# A nanobody interface on the flagellar protein FliE

A single tyrosine stands out among the small, aliphatic and polar residues of the site examined here. It belongs to FliE, a flagellar hook-basal body protein from Proteinivoraceae, and the sequence used may represent only one domain.

Target sequence: MIERIGANLNLTQRQGTTTNNKGFGYYLQNALKEVNRLEKEADNLTKKLAAGENVDLHDVMIATEKANIALQLTVQVRNKAVEAYNEIMRMQV

Starting nanobody: QVQLVESGGGLVQAGGSLRLSCGASGTTVPFDVMGWYRQASGKQRELVASITSGGSTEYADSVKGRFTISRDNAKNTVYLQMNSLKPEDTAVYYCKAVLGLLGFDLEYWGQGTQVTVSS

Predicted complex (target, then binder):
């Protein structure tokens, strides 16, 4: 999954964000809430643009792309966790 | 697909100047941080300079007063003006861009450009 994002991309976990006491499931729930927030922000800007409010297309495109990147990142993190789990199960067999 | 492309490297005599550029393509989202790292032969990659989208800068002590970092957020482009170059500045210079999402830093790297300073 990471390789599909590009050869020049590294993911670095920010210090103090996901190394805390809450666990992976909690992280995924919060990540999905943040993705939903970003999607709603993009939708809100789209509605404002359609209503003729002071929003241009560039702003809508940025918000939309950011939401898509956040979703792809969430999927990638979930997939890495599945890969790590499968590796642990393979060792026990 | 995001790509960072460096340009402006080359050979220059000590005391000379170079200006590096790094343009990002494949995204319209402005990066939170852009910057330059360098790696001399046989050494670890080190920070040279970084700049946030808000314009805050950081410099390695070895380049302060000689190098100036700047960026154009509309073009997703970062620049490094290198003045008073010294032979010890010889290295491969790498562009880095960072987008923070969901508690991660998505770090993108360029392929690097060679800077050689002759004495």
């Amino acid at each position: 999954m990471i390789e599909r994002i590009g050869a020049n991309l590294n993911l670095t976990q920010r210090q103090g964000t996901t190394t805390n006491n809450k666990g992976f499931g909690y992280y995924l729930q919060n990540a999905l809430k943040e993705v939903n927030r970003l999607e709603k922000e993009a939708d809100n800007l789209t509605k404002k643009l359609a209503a003729g409010e002071n929003v241009d297309l560039h702003d809508v495109m940025i918000a939309t792309e950011k939401a898509n990147i956040a979703l792809q990142l969430t999927v990638q993190v979930r997939n890495k966790a599945v890969e790590a789990y499968n590796e642990i199960m393979r060792m026990q067999v | 697909q995001v790509q960072l492309v460096e340009s402006g490297g080359g050979l220059v005599q000590a005391g000379g100047s170079l200006r590096l550029s790094c343009g990002a393509s494949g995204t319209t989202v402005p990066f939170d941080v852009m910057g330059w790292y360098r790696q001399a032969s046989g050494k670890q990659r080190e920070l040279v300079a970084s700049i946030t989208s808000g314009g805050s800068t950081e410099y390695a002590d070895s380049v302060k007063g000689r190098f100036t970092i700047s960026r154009d957020n509309a073009k997703n482009t970062v620049y490094l003006q290198m003045n008073s170059l010294k032979p010890e500045d010889t290295a491969v210079y790498y562009c880095k861009a960072v987008l923070g999402l969901l508690g991660f830093d998505l770090e993108y790297w360029g392929q690097g450009t060679q800077v050689t300073v002759s004495s």

All structures here are predicted, and every effect on binding is a computed judgement of a modelled interface, with nothing measured. Numbering runs sequentially along each chain and follows no antibody scheme. Mutations are always in the nanobody, and residues numbered 99 and above belong to its CDR3 loop. Each mutant is built on the running best and compared with it. At first this is the starting nanobody, which has no reliable placement on FliE.

## The CDR3 loop

The pair L99F and G103Y is expected to hurt binding. It adds aromatic bulk at a leucine and a flexible glycine, but neither parent nor mutant docks convincingly, so no contacts explain the difference.

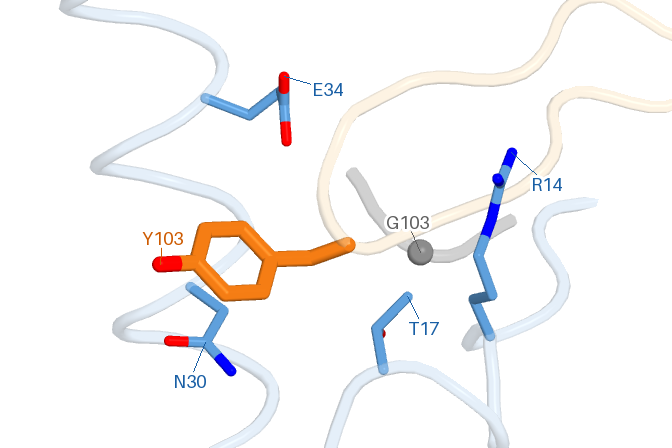
G103Y with target Arg14, Thr17, Asn30 and Glu34; in the close-ups, old side chains are gray, new ones orange and target residues blue. Dashes in these pictures mark polar contacts in a single prediction; a bond that most other predictions lack is treated as absent in the text.

D105N with Y108K is also expected to hurt. The mutant removes a negative charge and trades an aromatic ring for a positive one, and its position on FliE remains uncertain.

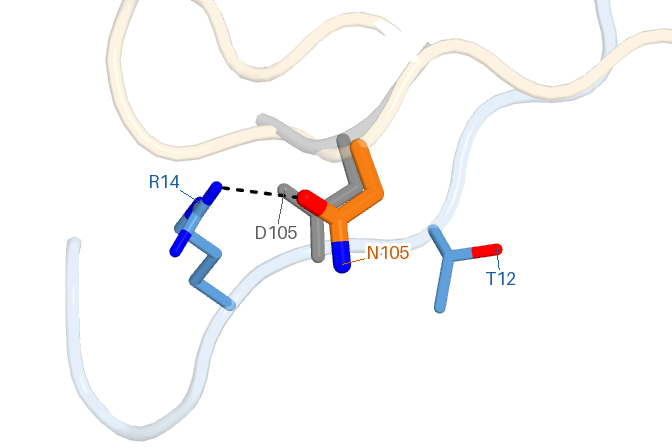
D105N with target Thr12 and Arg14.

Combining L101G and L106P is expected to hurt as well. Two leucines give way to residues that alter backbone freedom, again without a credible complex to interpret. The starting sequence remains the running best.

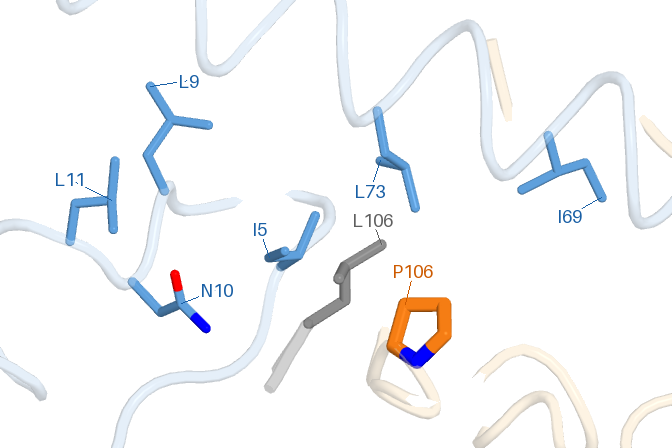
L106P with target Leu9, Leu11, Ile69 and Leu73.

G100Q together with E107W is expected to help greatly, and this mutant becomes the running best. A defined pose now appears, in which Gln100 rests against the target's Arg14. Trp107 lies against target Asn10 and Leu11, pairs its backbone with that of Asn10, and hydrogen-bonds to Thr12. A large ring on a strand-favoring residue plausibly suits this extended stretch of FliE, although the two mutations cannot be credited separately.

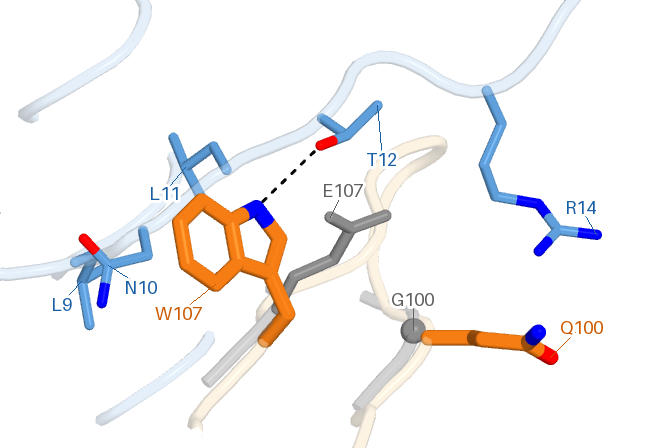
E107W and G100Q with target Leu9, Asn10, Leu11, Thr12 and Arg14.

## The CDR3 tip and the helical face

Q100H with L102M is expected to hurt. His100 keeps the packing on target Arg14 and even adds a hydrogen bond to it. Met102 touches the same helical residues as the leucine did (Ala31, Glu34, Ala70 and Leu73), but the backbone hydrogen bond to FliE's Tyr27 disappears. Leu101 also loses target Leu73, and Leu106 loses target Leu11. The loop seems to sit less snugly, which one new hydrogen bond does not offset.

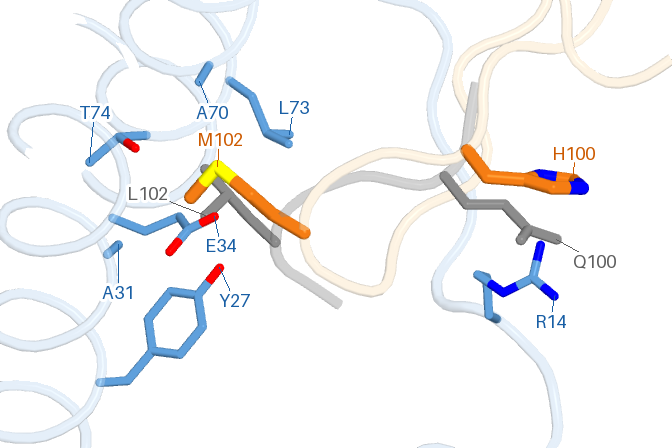
L102M and Q100H with target Arg14, Tyr27, Ala31, Glu34, Ala70 and Leu73.

The mutant carrying F104I and Y108I is expected to hurt badly. In the running best, Phe104 spans target Gln13, Thr19, Tyr27, Leu73 and Val77, whereas Tyr108 only grazes Leu9. With both rings replaced, no dependable pose remains. The phenylalanine's wider contacts make it the likelier loss, though it is not tested alone.

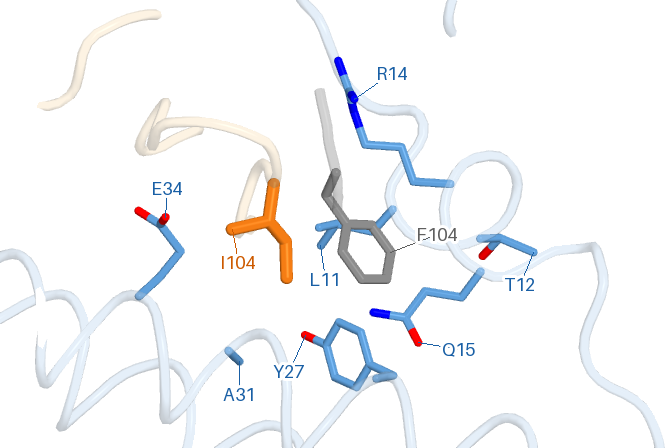
F104I with target Leu11, Thr12, Arg14 and Tyr27.

On its own, L101M is expected to help, and it is carried forward. Methionine covers the same target residues as leucine, namely Ile69, Ala70 and Leu73, so the contacts do not explain the gain. Its longer, unbranched chain may simply adapt better to this nonpolar helical surface.

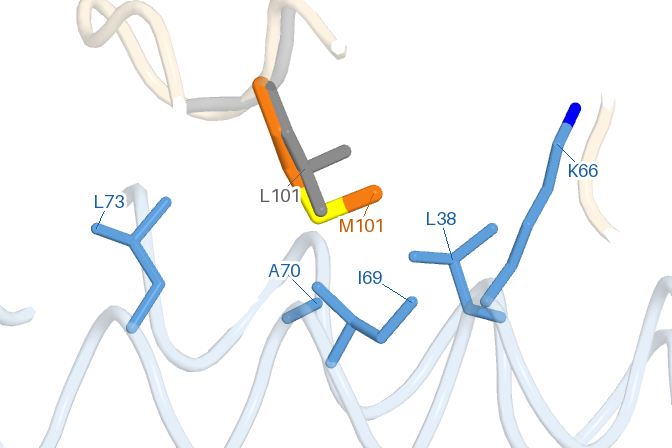
L101M with target Lys66, Ile69, Ala70 and Leu73.

Introducing L102F and F104M is expected to hurt severely, and the mutant cannot be placed with confidence. Leu102 had fitted against target Ala31, Glu34, Ala70 and Leu73, while Phe104 had joined the strand residues Leu11 and Gln13 to the helical Tyr27, Leu73 and Val77. Both replacements are hydrophobic, which suggests that shape matters here as well as oiliness.

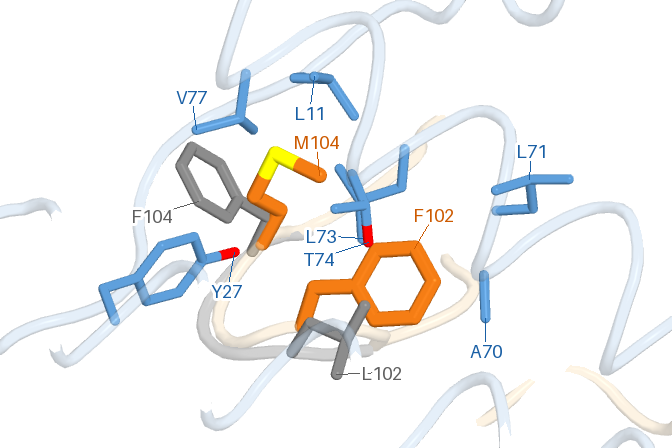
L102F and F104M, superposed on the parent's pose, with target Leu11, Tyr27, Ala70, Leu73 and Val77.

## CDR1 and the neighboring hydrophobic surface

T28I in CDR1, paired with M101V, is expected to hurt considerably. The nanobody's Thr28 had packed on target Met61 and hydrogen-bonded to Glu65. Isoleucine touches Met61 and Ile62 but gives up those bonds, and the nanobody's Thr27 loses its own bond to Glu65. Val101 retains the methionine's partners, and Trp107 gains packing on target Thr12, yet Leu99 leaves target Ile69 and Leu106 leaves Leu9. The short, branched valine may seat the loop poorly, but either mutation could be responsible.

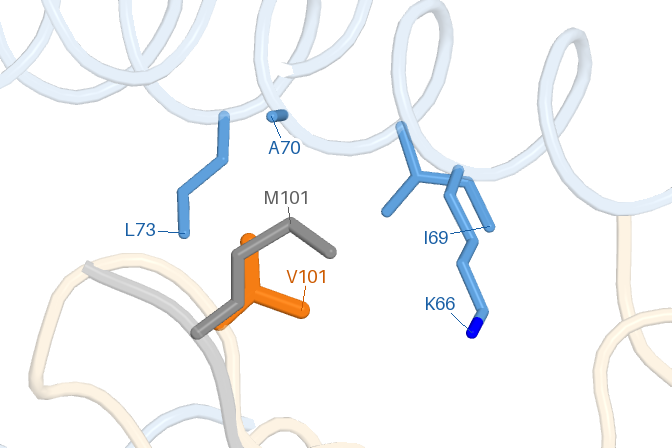
M101V with target Lys66, Ile69, Ala70 and Leu73.

L102Y with F104L is expected to hurt greatly. The packing of both original residues around target Leu73 gives way to an uncertain pose, along with the bond from Leu102 to target Tyr27. This is another exchange that puts a ring at 102 and removes one from 104, so crowding at the first and underfilling at the second are both plausible.

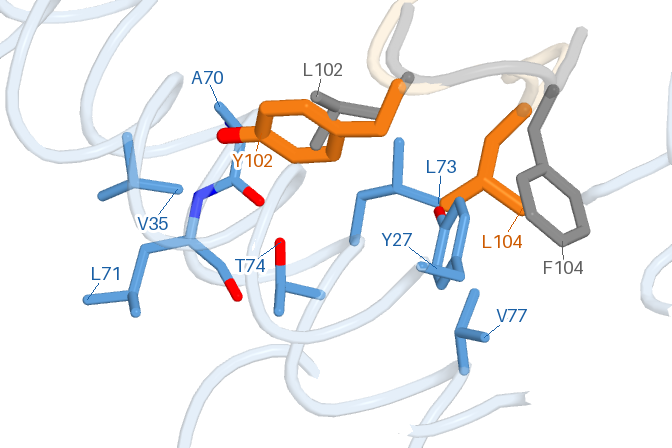
L102Y and F104L, superposed on the parent's pose, with target Tyr27, Ala70, Leu73 and Val77.

T28P with L99I is expected to help, and both mutations enter the running best. The nanobody's Pro28 lies against target Met61, Ile62 and Glu65, while Ile99 only brushes the Ile69 on which leucine had packed. The hydrogen bonds from nanobody positions 27 and 28 to Glu65 are lost here too, so they appear dispensable. Proline may stiffen CDR1 while offering the helix a compact nonpolar ring, although its share of the gain is not isolated.

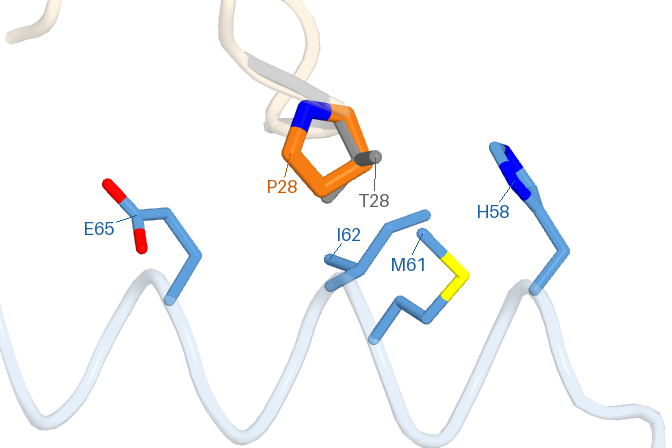
T28P with target His58, Met61, Ile62 and Glu65.

## The turn at Leu102 and Gly103

G103D alone is expected to hurt sharply. Gly103 had made a backbone-to-backbone hydrogen bond with target Arg14 and another backbone bond to Thr17, and with aspartate no reliable pose is found. The turn probably needs glycine's conformational freedom or its lack of a side chain, and a potential charge partner in Arg14 does not compensate.

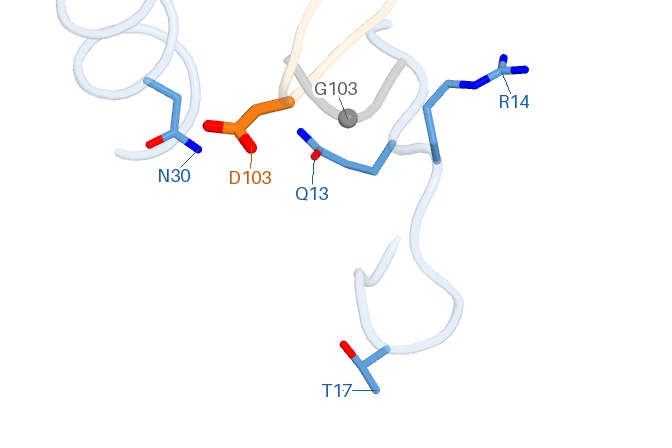
G103D with target Gln13, Arg14, Thr17 and Asn30.

The single mutation L102I is expected to hurt heavily, although it only moves a methyl branch. The pose shifts, and Ile102 gives up target Tyr27, Ala31, Ala70 and Leu73, packing instead on Glu34 and Arg37 with a backbone bond to Glu34. Met101 and Phe104 also move onto Glu34. Meanwhile Met101 loses target Leu73, Gly103 loses its pairing with Arg14, and the nanobody's Pro28 loses Met61. Branching next to the backbone seems incompatible with the fit that leucine achieves.

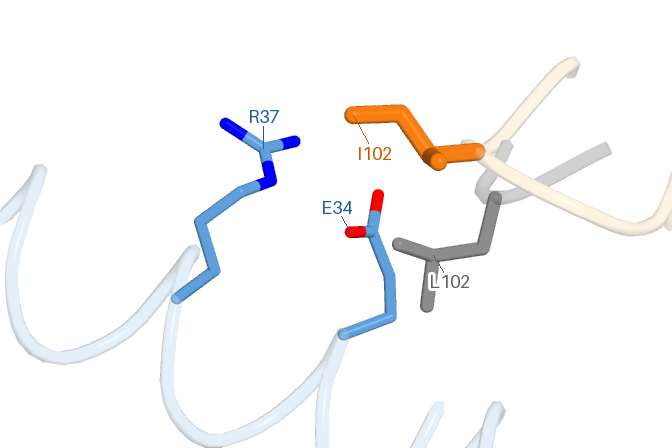
L102I, with the parent superposed on the mutant's pose, beside target Glu34 and Arg37.

Together, P28I and G103E are expected to hurt a great deal. The nanobody's Ile28 keeps target Met61 and Ile62 but loses Glu65. Glu103 abandons the bonds to Arg14 and Thr17 and settles against FliE's Asn30, Lys33 and Glu34, where it makes a backbone bond but also meets a like charge. In this shifted pose Leu102 loses target Tyr27 and Ala31, and Met101 loses Leu73. The result agrees with a need for glycine, though the CDR1 mutation may contribute.

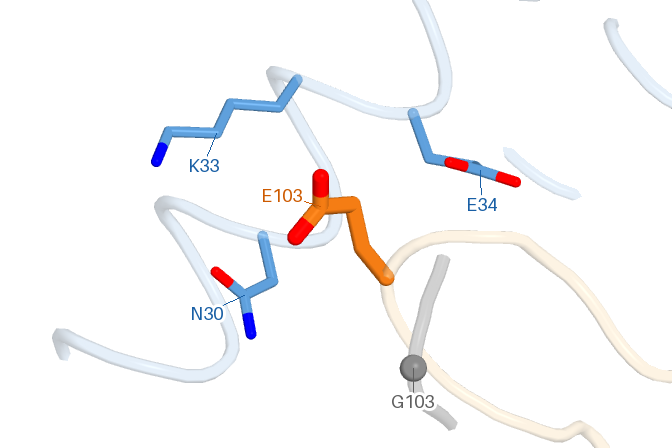
G103E, with the parent superposed on the mutant's pose, beside target Asn30, Lys33 and Glu34.

L102I, now accompanied by L106V, is again expected to hurt greatly. Ile102 once more moves to target Glu34 and Arg37, and the nanobody's Pro28 comes away from Met61 and Ile62. Leu106 had touched target Leu9, Leu11 and Leu73, whereas valine touches Leu9 and Ile69. Since L102I alone causes a similar displacement, the effect of the valine is unclear.

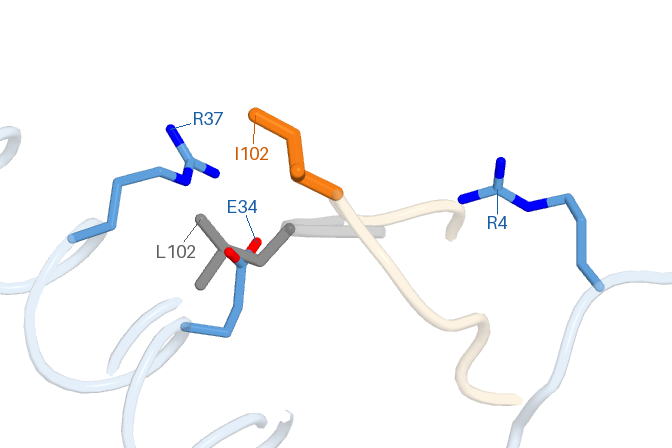
L102I, with the parent superposed on the mutant's pose, beside target Arg4, Glu34 and Arg37.

## The flanks of the interface

V29S with D105N is expected to hurt markedly, and it leaves no trustworthy pose. The nanobody's Val29 had packed on target Glu65 and Lys66. Asp105 had paired its backbone with target Thr12 and formed a salt bridge with Arg14. Serine offers less nonpolar surface and asparagine has no charge, so either loss could matter.

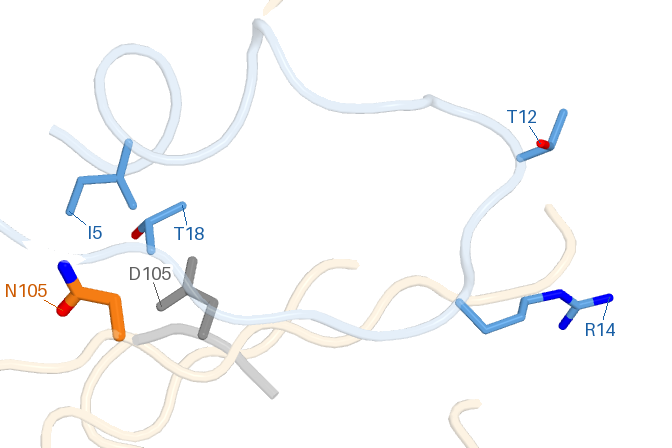
D105N with target Thr12 and Arg14.

The double glutamine mutant, M101Q and G103Q, is expected to hurt severely. Met101 had covered target Lys66, Ile69, Ala70 and Leu73, and Gly103 had bonded to Arg14 and Thr17, but the mutant has no settled placement. A polar amide on a largely nonpolar patch and a side chain in the glycine turn are both likely liabilities.

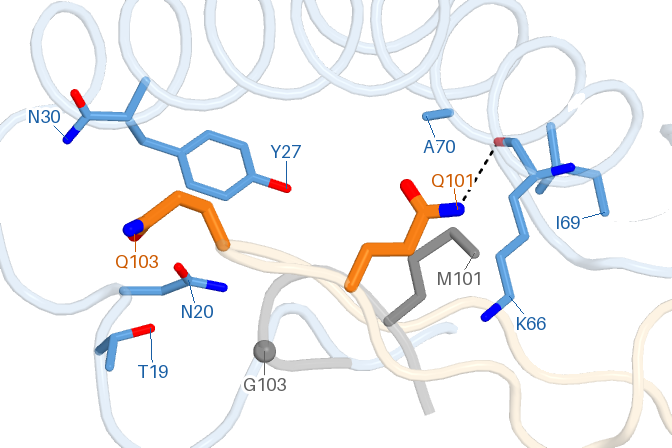
M101Q and G103Q with target Tyr27, Asn30, Lys66, Ile69 and Ala70.

L106A by itself is expected to hurt greatly. Leu106 had linked the target's Leu9 and Leu11 to Leu73 on the helix, and with alanine the complex is no longer confidently predicted. A methyl group is presumably too small to complete this cluster of leucines.

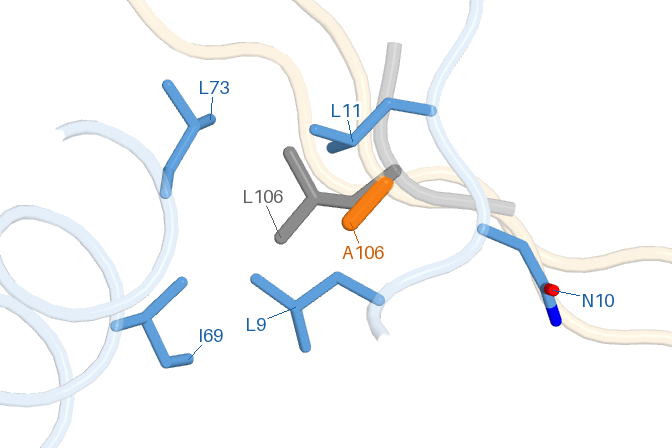
L106A, superposed on the parent's pose, with target Leu9, Leu11, Ile69 and Leu73.

## What FliE asks of a binder

The best design overall carries T28P, L99I, G100Q, L101M and E107W. It is predicted to bind far better than the starting nanobody, with moderate confidence in the modelled interface.

Final nanobody: QVQLVESGGGLVQAGGSLRLSCGASGTPVPFDVMGWYRQASGKQRELVASITSGGSTEYADSVKGRFTISRDNAKNTVYLQMNSLKPEDTAVYYCKAVIQMLGFDLWYWGQGTQVTVSS

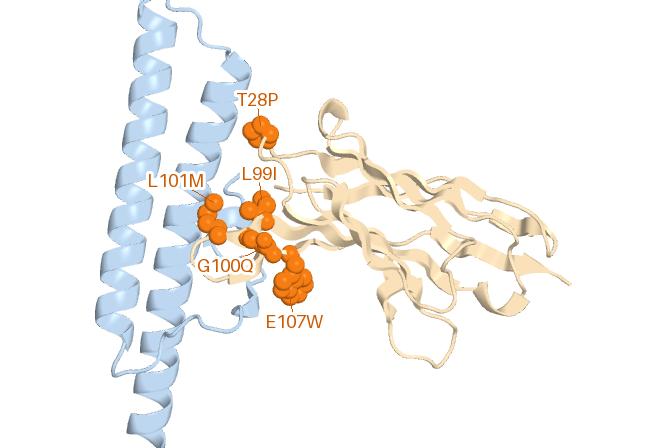
The whole final complex, with FliE pale blue, the nanobody pale orange and side chains that differ from the start as orange spheres.

The predictions favor a CDR3 that gathers hydrophobic side chains around target Leu73: a flexible methionine at 101, leucine at 102, phenylalanine at 104 and a full-sized leucine at 106. They also favor backbone pairing along FliE's N-terminal segment, from Gly103 to Arg14, Asp105 to Thr12 and Trp107 to Asn10. Gln100 and the negative charge of Asp105 meet Arg14, while the nanobody's Pro28, Val29 and Pro30 add compact packing on the helix from Met61 to Lys66.

The clearest things to avoid, each shown by a single mutation, are isoleucine at 102, aspartate in place of Gly103 and alanine at 106. Paired mutations also argue, less directly, against other side chains at 103, rings at 102, loss of the ring at 104, short or polar residues at 101, and neutralizing Asp105. In these models, preserving the shape of the loop matters more than adding a hydrogen bond at its edge.